Side-chain replacements in a minibinder for type 1 fimbria pilin

A phenylalanine near the end of the type 1 fimbria pilin of Enterobacterales begins a threonine-rich strand, and along that strand lies a 67-residue minibinder. All the structures described here, and every change in binding, come from prediction and not from measurement.

The target sequence is: MKMDSFFKMSVLAAGMVAGMSANAADTGTLNVTGSLIATSCAVDASSTQEVDMGTLSAASFTEVGAISDKQDIVLNLTDCPVSQTGVMFSANGAADATNNQLLALSADSAATGMGIALYNKGGALIPMHETSAAAPINAETGVATINLEAAAMSTAASVTGGAFNATTTFVLSYN

The starting binder is: QKLYNVGLAIIIADPDTEKSKRFRKIVREMFEEFLEKYGDNGGPTMEQQDEFMKELEEFSKEFAKEN

In silico complex, binder last:
Amino acid sequence: MKMDSFFKMSVLAAGMVAGMSANAADTGTLNVTGSLIATSCAVDASSTQEVDMGTLSAASFTEVGAISDKQDIVLNLTDCPVSQTGVMFSANGAADATNNQLLALSADSAATGMGIALYNKGGALIPMHETSAAAPINAETGVATINLEAAAMSTAASVTGGAFNATTTFVLSYN
Amino acid sequence: QKLYNVGLAIIIADPDTEKSKRFRKIVREMFEEFLEKYGDNGGPTMEQQDEFMKELEEFSKEFAKEN
């Protein structure tokens, strides 16, 4: 009855097998062993957890591509791999159906005709699924800081105001 | 091994409604459970992250139907 689903634990234990017999009999094997150590930064609790866009006026969005005031997003990173020089951010959430560079608003949102633009702080828009500029990793401390901004951006000539949420996961990558 | 290569960001307007507070609480709990389940051994795969985002989308749709 144990068809498959719980043999994963057994399969994990069998993950390191390499053999190349140097001869036909029972005397020689070539074993390849190694380990991959995945190291990544820790996202410190002082990092931005939620971005409050405040109250946005629909009157401010007078043309497609109009943006709200930008709000800071700070990722404070510790225990970064010091063998790497920089760390980058990418958002992996759903893209807006009209402008796929933008993060889509969650379905519980009342606001319409907009998405969330993410930026390198003081810099270029970071499209969904694309990487930010690299933030340097301090080789002595393992600390890095990623500074981003968020703004609402219209995707329509007129927007409907109201409450909104936009939620995304993000991935850190290294160079 | 801790998983810090995947995080969660929530961007909101009008954060003080009881509905918004419940939404954010549940989403954070869902993400914490996701990391607890898949956070070890190099973290969640892209397939697992995609599945989480699908679950979040489904939750958001059902949540939008509530008062």

That phenylalanine is target F164. The binder's strand, G7 to A13, makes backbone hydrogen bonds with the target's F164 to F170 stretch on one side and with target V51 and M53 on the other, while two binder helices add side-chain contacts. Every replacement is in the binder, and each variant is compared with the parent sequence, meaning the best design up to that point.

M53->E changes a methionine in the binder's second helix that rests against target T169. The replacement is predicted to strengthen binding and is kept. In a shifted pose, the glutamate touches target N92, G93 and T169, and hydrogen bonds to both the side chain and backbone of T169. These polar contacts probably outweigh the loss of contact between binder L8 and L56 and target T167.

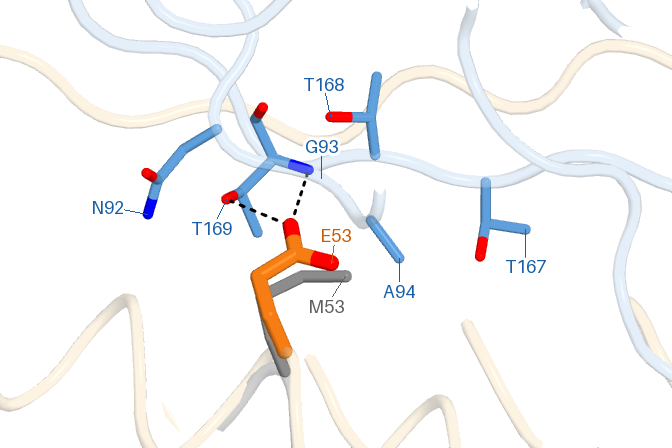
M53->E is shown with the old side chain in gray, the new one in orange and target residues, including N92, G93 and T169, in blue. In every panel, a dashed line is a polar contact in that particular model; the text goes by what most predictions agree on, which may be fewer bonds.

A13->S adds a hydroxyl at the end of the binder strand, where alanine touches target F164 and pairs with its backbone. Predicted affinity is about unchanged, and alanine stays. Serine adds a hydrogen bond to the F164 backbone, but the pose moves and binder I10 and D14 lose contact with target T167 and A163, respectively, which may cancel the gain.

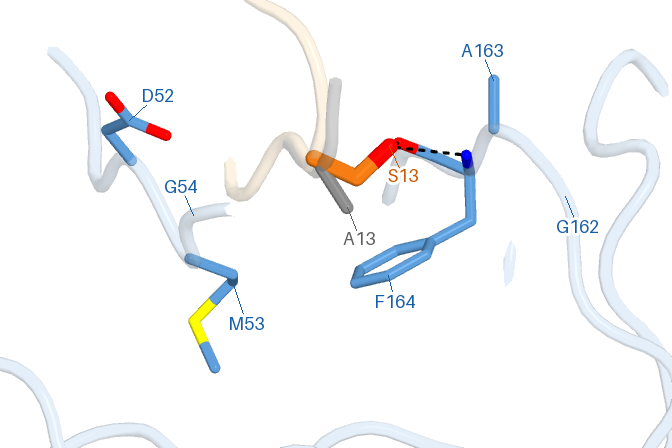
A13->S is shown near target G162, A163 and F164.

F31->T replaces a ring in the first helix that lies against target T169. The variant ranks far worse and is dropped. Its complex cannot be modelled reliably, so there are no contacts to interpret, though the ring may support the binder's fold as well as the interface.

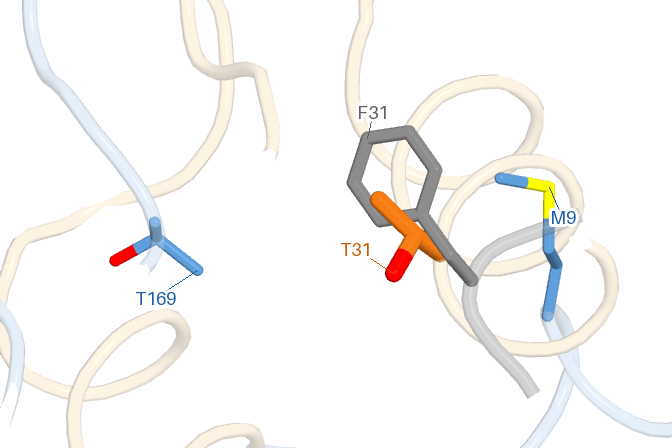
F31->T is shown with target M9 and T169.

A13->I puts a branched side chain in place of the methyl group beside target F164. This is expected to hurt binding, and the parent sequence stands. No dependable pose emerges, so crowding is only a possible explanation.

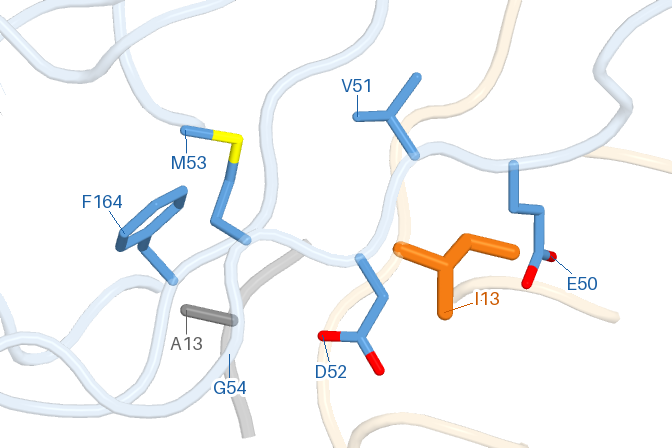
A13->I is laid onto the earlier design's pose, beside target M53, G54 and F164.

I12->P alters a strand residue that touches target D52 and N165 and pairs with the backbone of target V51 and M53. Predicted affinity rises, and proline is carried forward. It sits against V51 and D52 and keeps the M53 bond, but has no amide hydrogen to offer V51. Its ring may compensate by holding the backbone in a shape suited to the site.

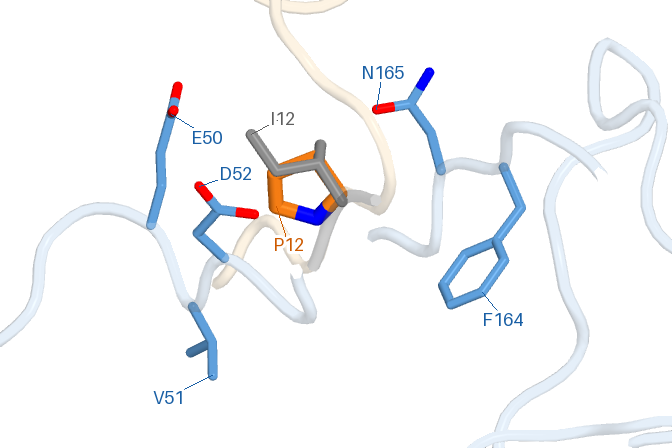
I12->P is shown with target V51, D52 and N165.

A9->L enlarges a strand residue whose only contact is backbone pairing with target T168. The calculation strongly favors it, and it joins the parent sequence. Leucine keeps that pairing and reaches target Q49, I73, F89, T168 and F170, apparently filling a largely hydrophobic pocket that alanine leaves empty. The pose also shifts, with binder L8 gaining a backbone bond to target Q49 and binder I11 losing contact with target V51.

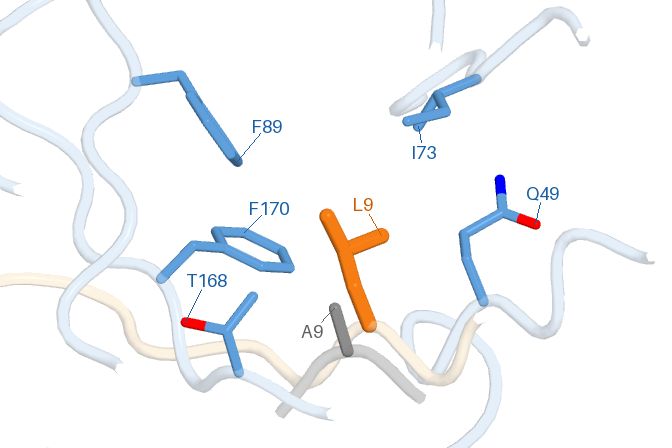
A9->L is shown among target Q49, I73, F89, T168 and F170.

K2->W/A13->M changes both a loop lysine with no lasting target contact and the alanine beside target F164. Predicted affinity falls sharply, and neither is kept. Tryptophan finds no steady partner, while methionine extends to target T55 and L56, and binder D14 loses its hydrogen bonds to target G54 and T55. Bulk at position 13 is a plausible cause, although this variant cannot separate the two replacements.

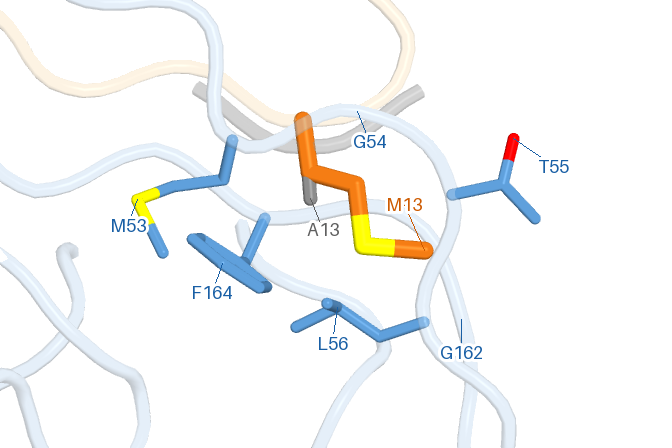
A13->M is shown with target G54, T55, L56 and F164.

A64->M lengthens a residue of the second helix that meets the target loop at A107 and D108. The variant ranks worse and is set aside. Methionine touches the same residues, while binder L9 loses contact with target F89 and F170. The larger side chain may disturb the strand's seating from a distance, at a cost that a new hydrogen bond from binder N5 to target Y174 does not repay.

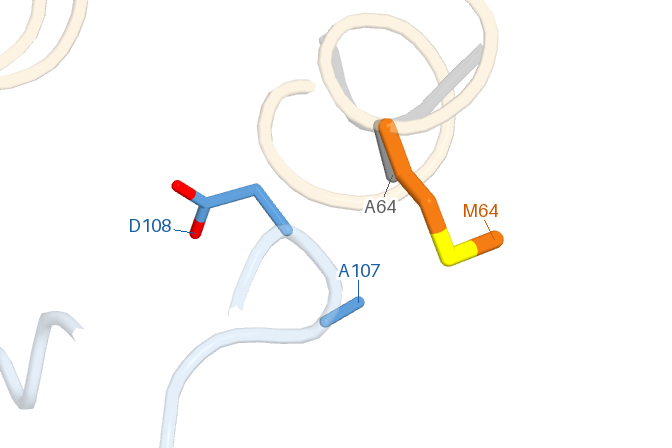
A64->M is shown beside target A107 and D108.

F23->S removes a ring in the first helix that covers target S106, D108, N165 and T167. It is predicted to weaken binding, so phenylalanine remains. Serine offers only a hydrogen bond to D108, and binder L8 loses its target contacts. A small polar group seems a poor substitute for a ring spanning the target's loop and strand.

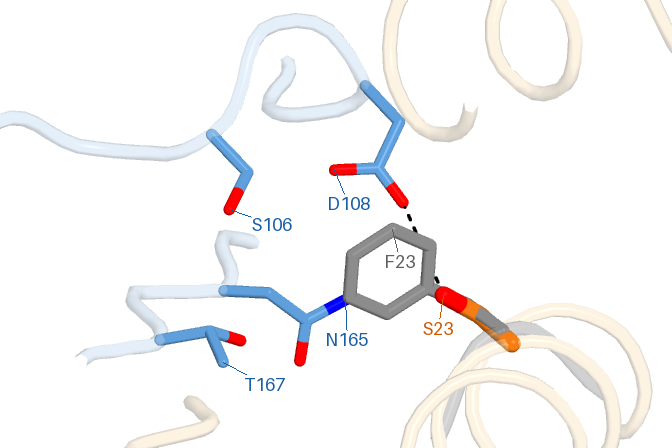
F23->S is shown with target S106, D108, N165 and T167.

A13->F places an aromatic ring where alanine meets target F164. The calculation strongly disfavors it, and it is not retained. The ring reaches target L56 and G162, but binder D14 loses its bonds to target G54 and T55, and binder P12 leaves target D52. The new contacts appear to come at the price of displacing neighbours.

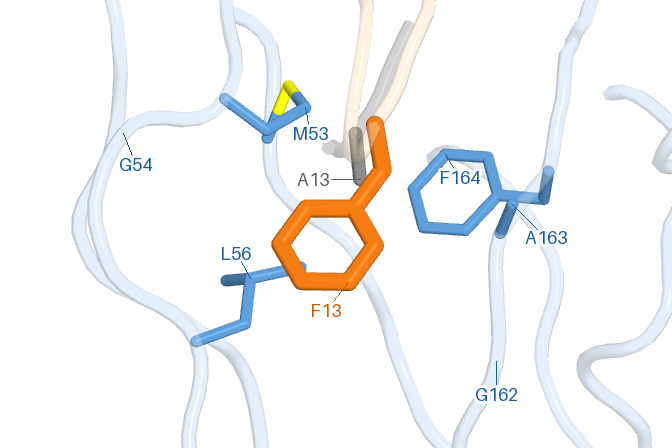
A13->F is shown with target L56, G162 and F164.

P12->N/A64->Y replaces the proline against target D52 and the alanine against target A107 and D108. The pair ranks far worse and is discarded. Asparagine restores backbone pairing with target V51 and touches target N165, while tyrosine contacts only D108. The pose shifts and binder L8 loses its hold on the target. Lost rigidity in the strand, added bulk in the helix, or both could be responsible.

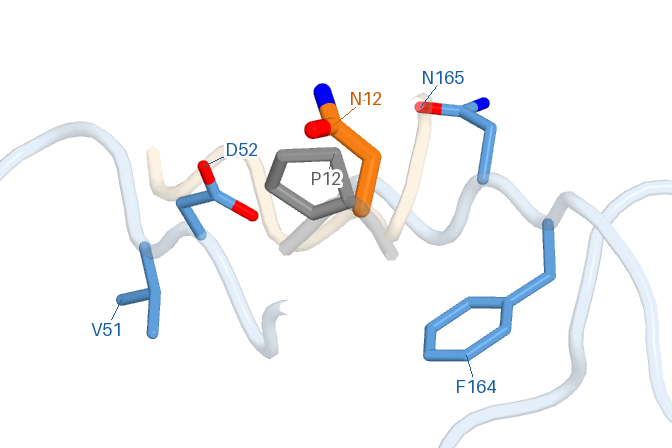
P12->N is shown with target V51, D52 and N165.

L8->F/N41->Q changes a strand leucine that touches target T48 and T169 and pairs with target Q49, along with a first-helix asparagine that touches target I37. Together they are expected to help, and both enter the parent sequence. Phenylalanine lies along target T167, T168 and T169, while glutamine has no steady contact. The threonines may offer a good surface for a flat ring, but neither replacement is tested alone.

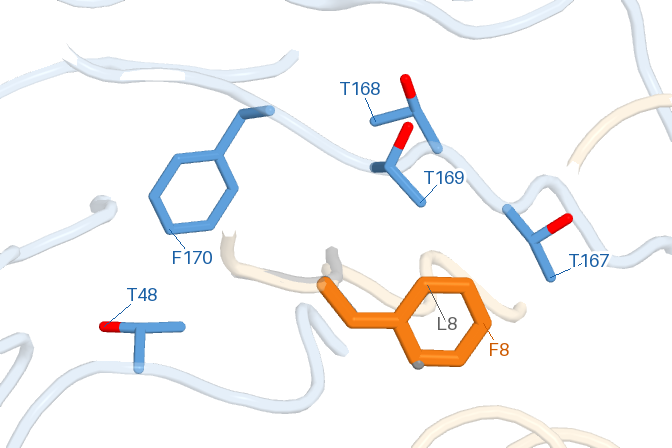
L8->F is shown with target T48, T167, T168 and T169.

A13->L gives the position next to target F164 a larger aliphatic side chain. Predicted binding weakens greatly, and alanine is retained. Leucine keeps the F164 contacts and adds one with target M53, so the contacts do not explain the result. Limited room would fit all the variants here, since only the small serine is tolerated.

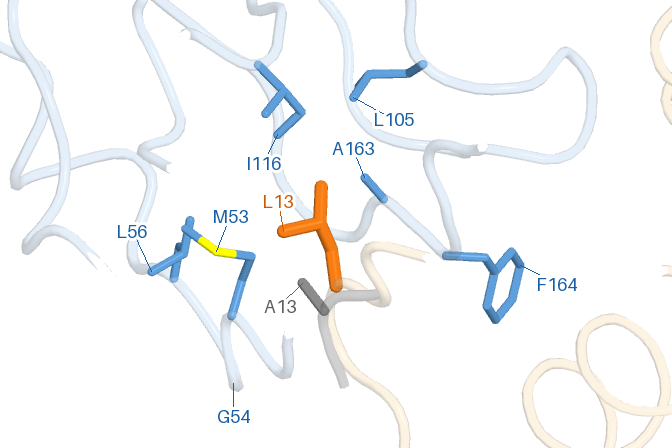
A13->L is shown with target M53, L56 and F164.

F8->T exchanges the ring lying over target T167 to T169 for a short polar side chain. Predicted affinity falls steeply, leaving the parent sequence as it is. Threonine makes only a hydrogen bond to the backbone of target T168. This suggests that covering the surface matters more here than matching its polarity.

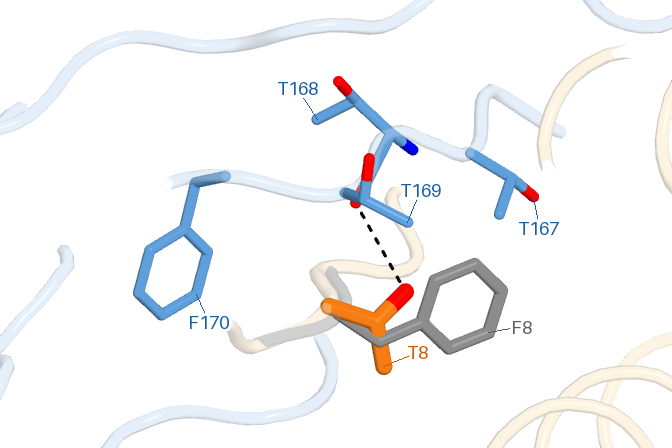
F8->T is shown along target T167 to F170.

Q49->I changes a glutamine in the binder's second helix that only grazes target N92 and V171. The variant ranks better and becomes the parent sequence. Isoleucine settles against N92, binder V6 gains contact with target T169, and binder M46 with V171, although binder N5 loses its backbone bond to target L172. Closer local packing is the likely benefit.

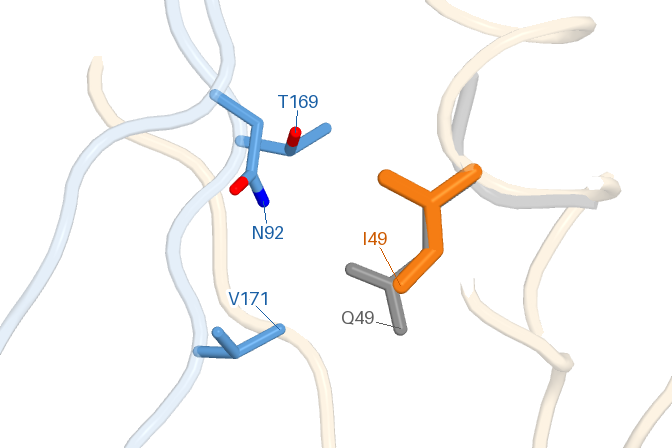
Q49->I is shown with target N92, T169 and V171.

R24->E/E57->K reverses two helix charges, an arginine that forms a salt bridge with target E50 and a glutamate with no regular target partner. The pair is disfavored by the calculation and dropped. Neither new residue holds a contact, and as the pose moves, binder I10 loses its bond to target Q49 and binder I11 leaves target I116. Repulsion from E50 is a reasonable suspect, though position 57 may contribute.

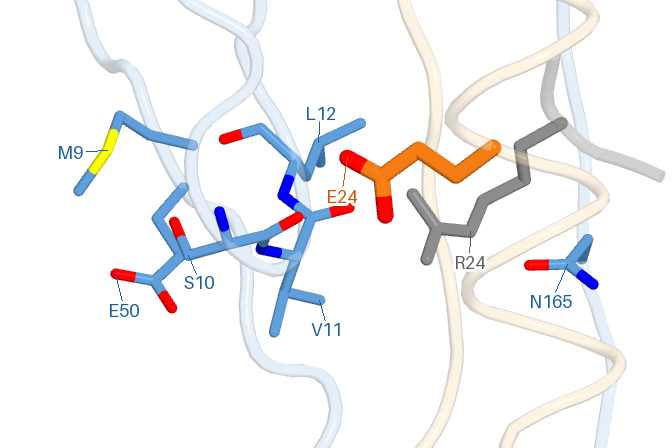
R24->E is shown with target residues including E50 and N165.

N5->Q lengthens a loop residue that hydrogen bonds to the backbone of target C41. It ranks about level with the parent sequence, which keeps asparagine. Glutamine merely brushes target S40 to A42 and F170 to L172, while binder V6 gains contact with target V171. The lost bond is perhaps minor, or offset by that contact.

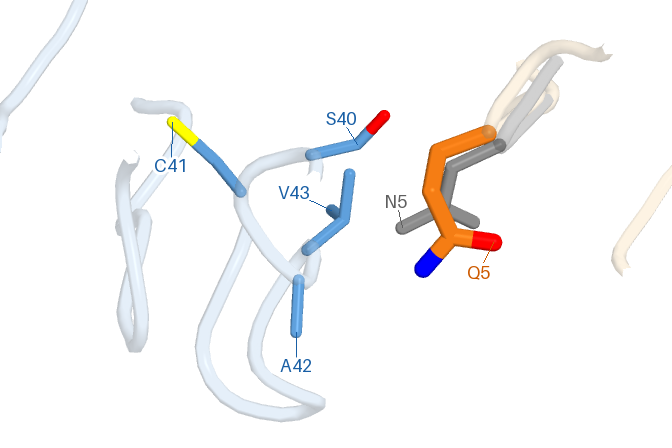
N5->Q is shown beside target S40, C41, A42 and V43.

The best design overall carries L8->F/A9->L/I12->P/N41->Q/Q49->I/M53->E. It ranks far better than the start, and its interface is predicted with confidence.

Its sequence is: QKLYNVGFLIIPADPDTEKSKRFRKIVREMFEEFLEKYGDQGGPTMEQIDEFEKELEEFSKEFAKEN

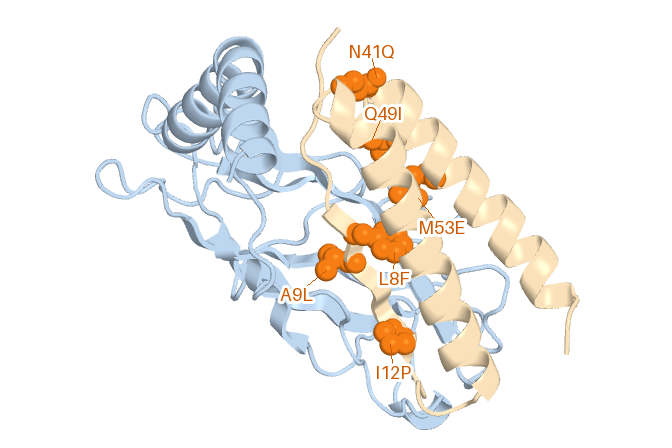
The final complex is shown with the target in pale blue, the binder in pale orange and the side chains that differ from the start as orange spheres.

Against this target, the predictions favor a binder strand paired on both edges, with leucine at position 9 reaching target I73, F89 and F170, and isoleucine at 11 lying against target V51, M53 and I116. They also favor a broad nonpolar side chain at 8 over the target's threonines, proline at 12 and a small residue at 13.

On the binder's helices, the preferred design has phenylalanines at 23 and 31, isoleucine at 49 against target N92, glutamate at 53 bonding to target T169, and arginine at 24 facing target E50. The calculations argue against bulk at 13 or 64, against small polar residues in place of the rings at 8, 23 and 31, and, less certainly, against a negative charge at 24.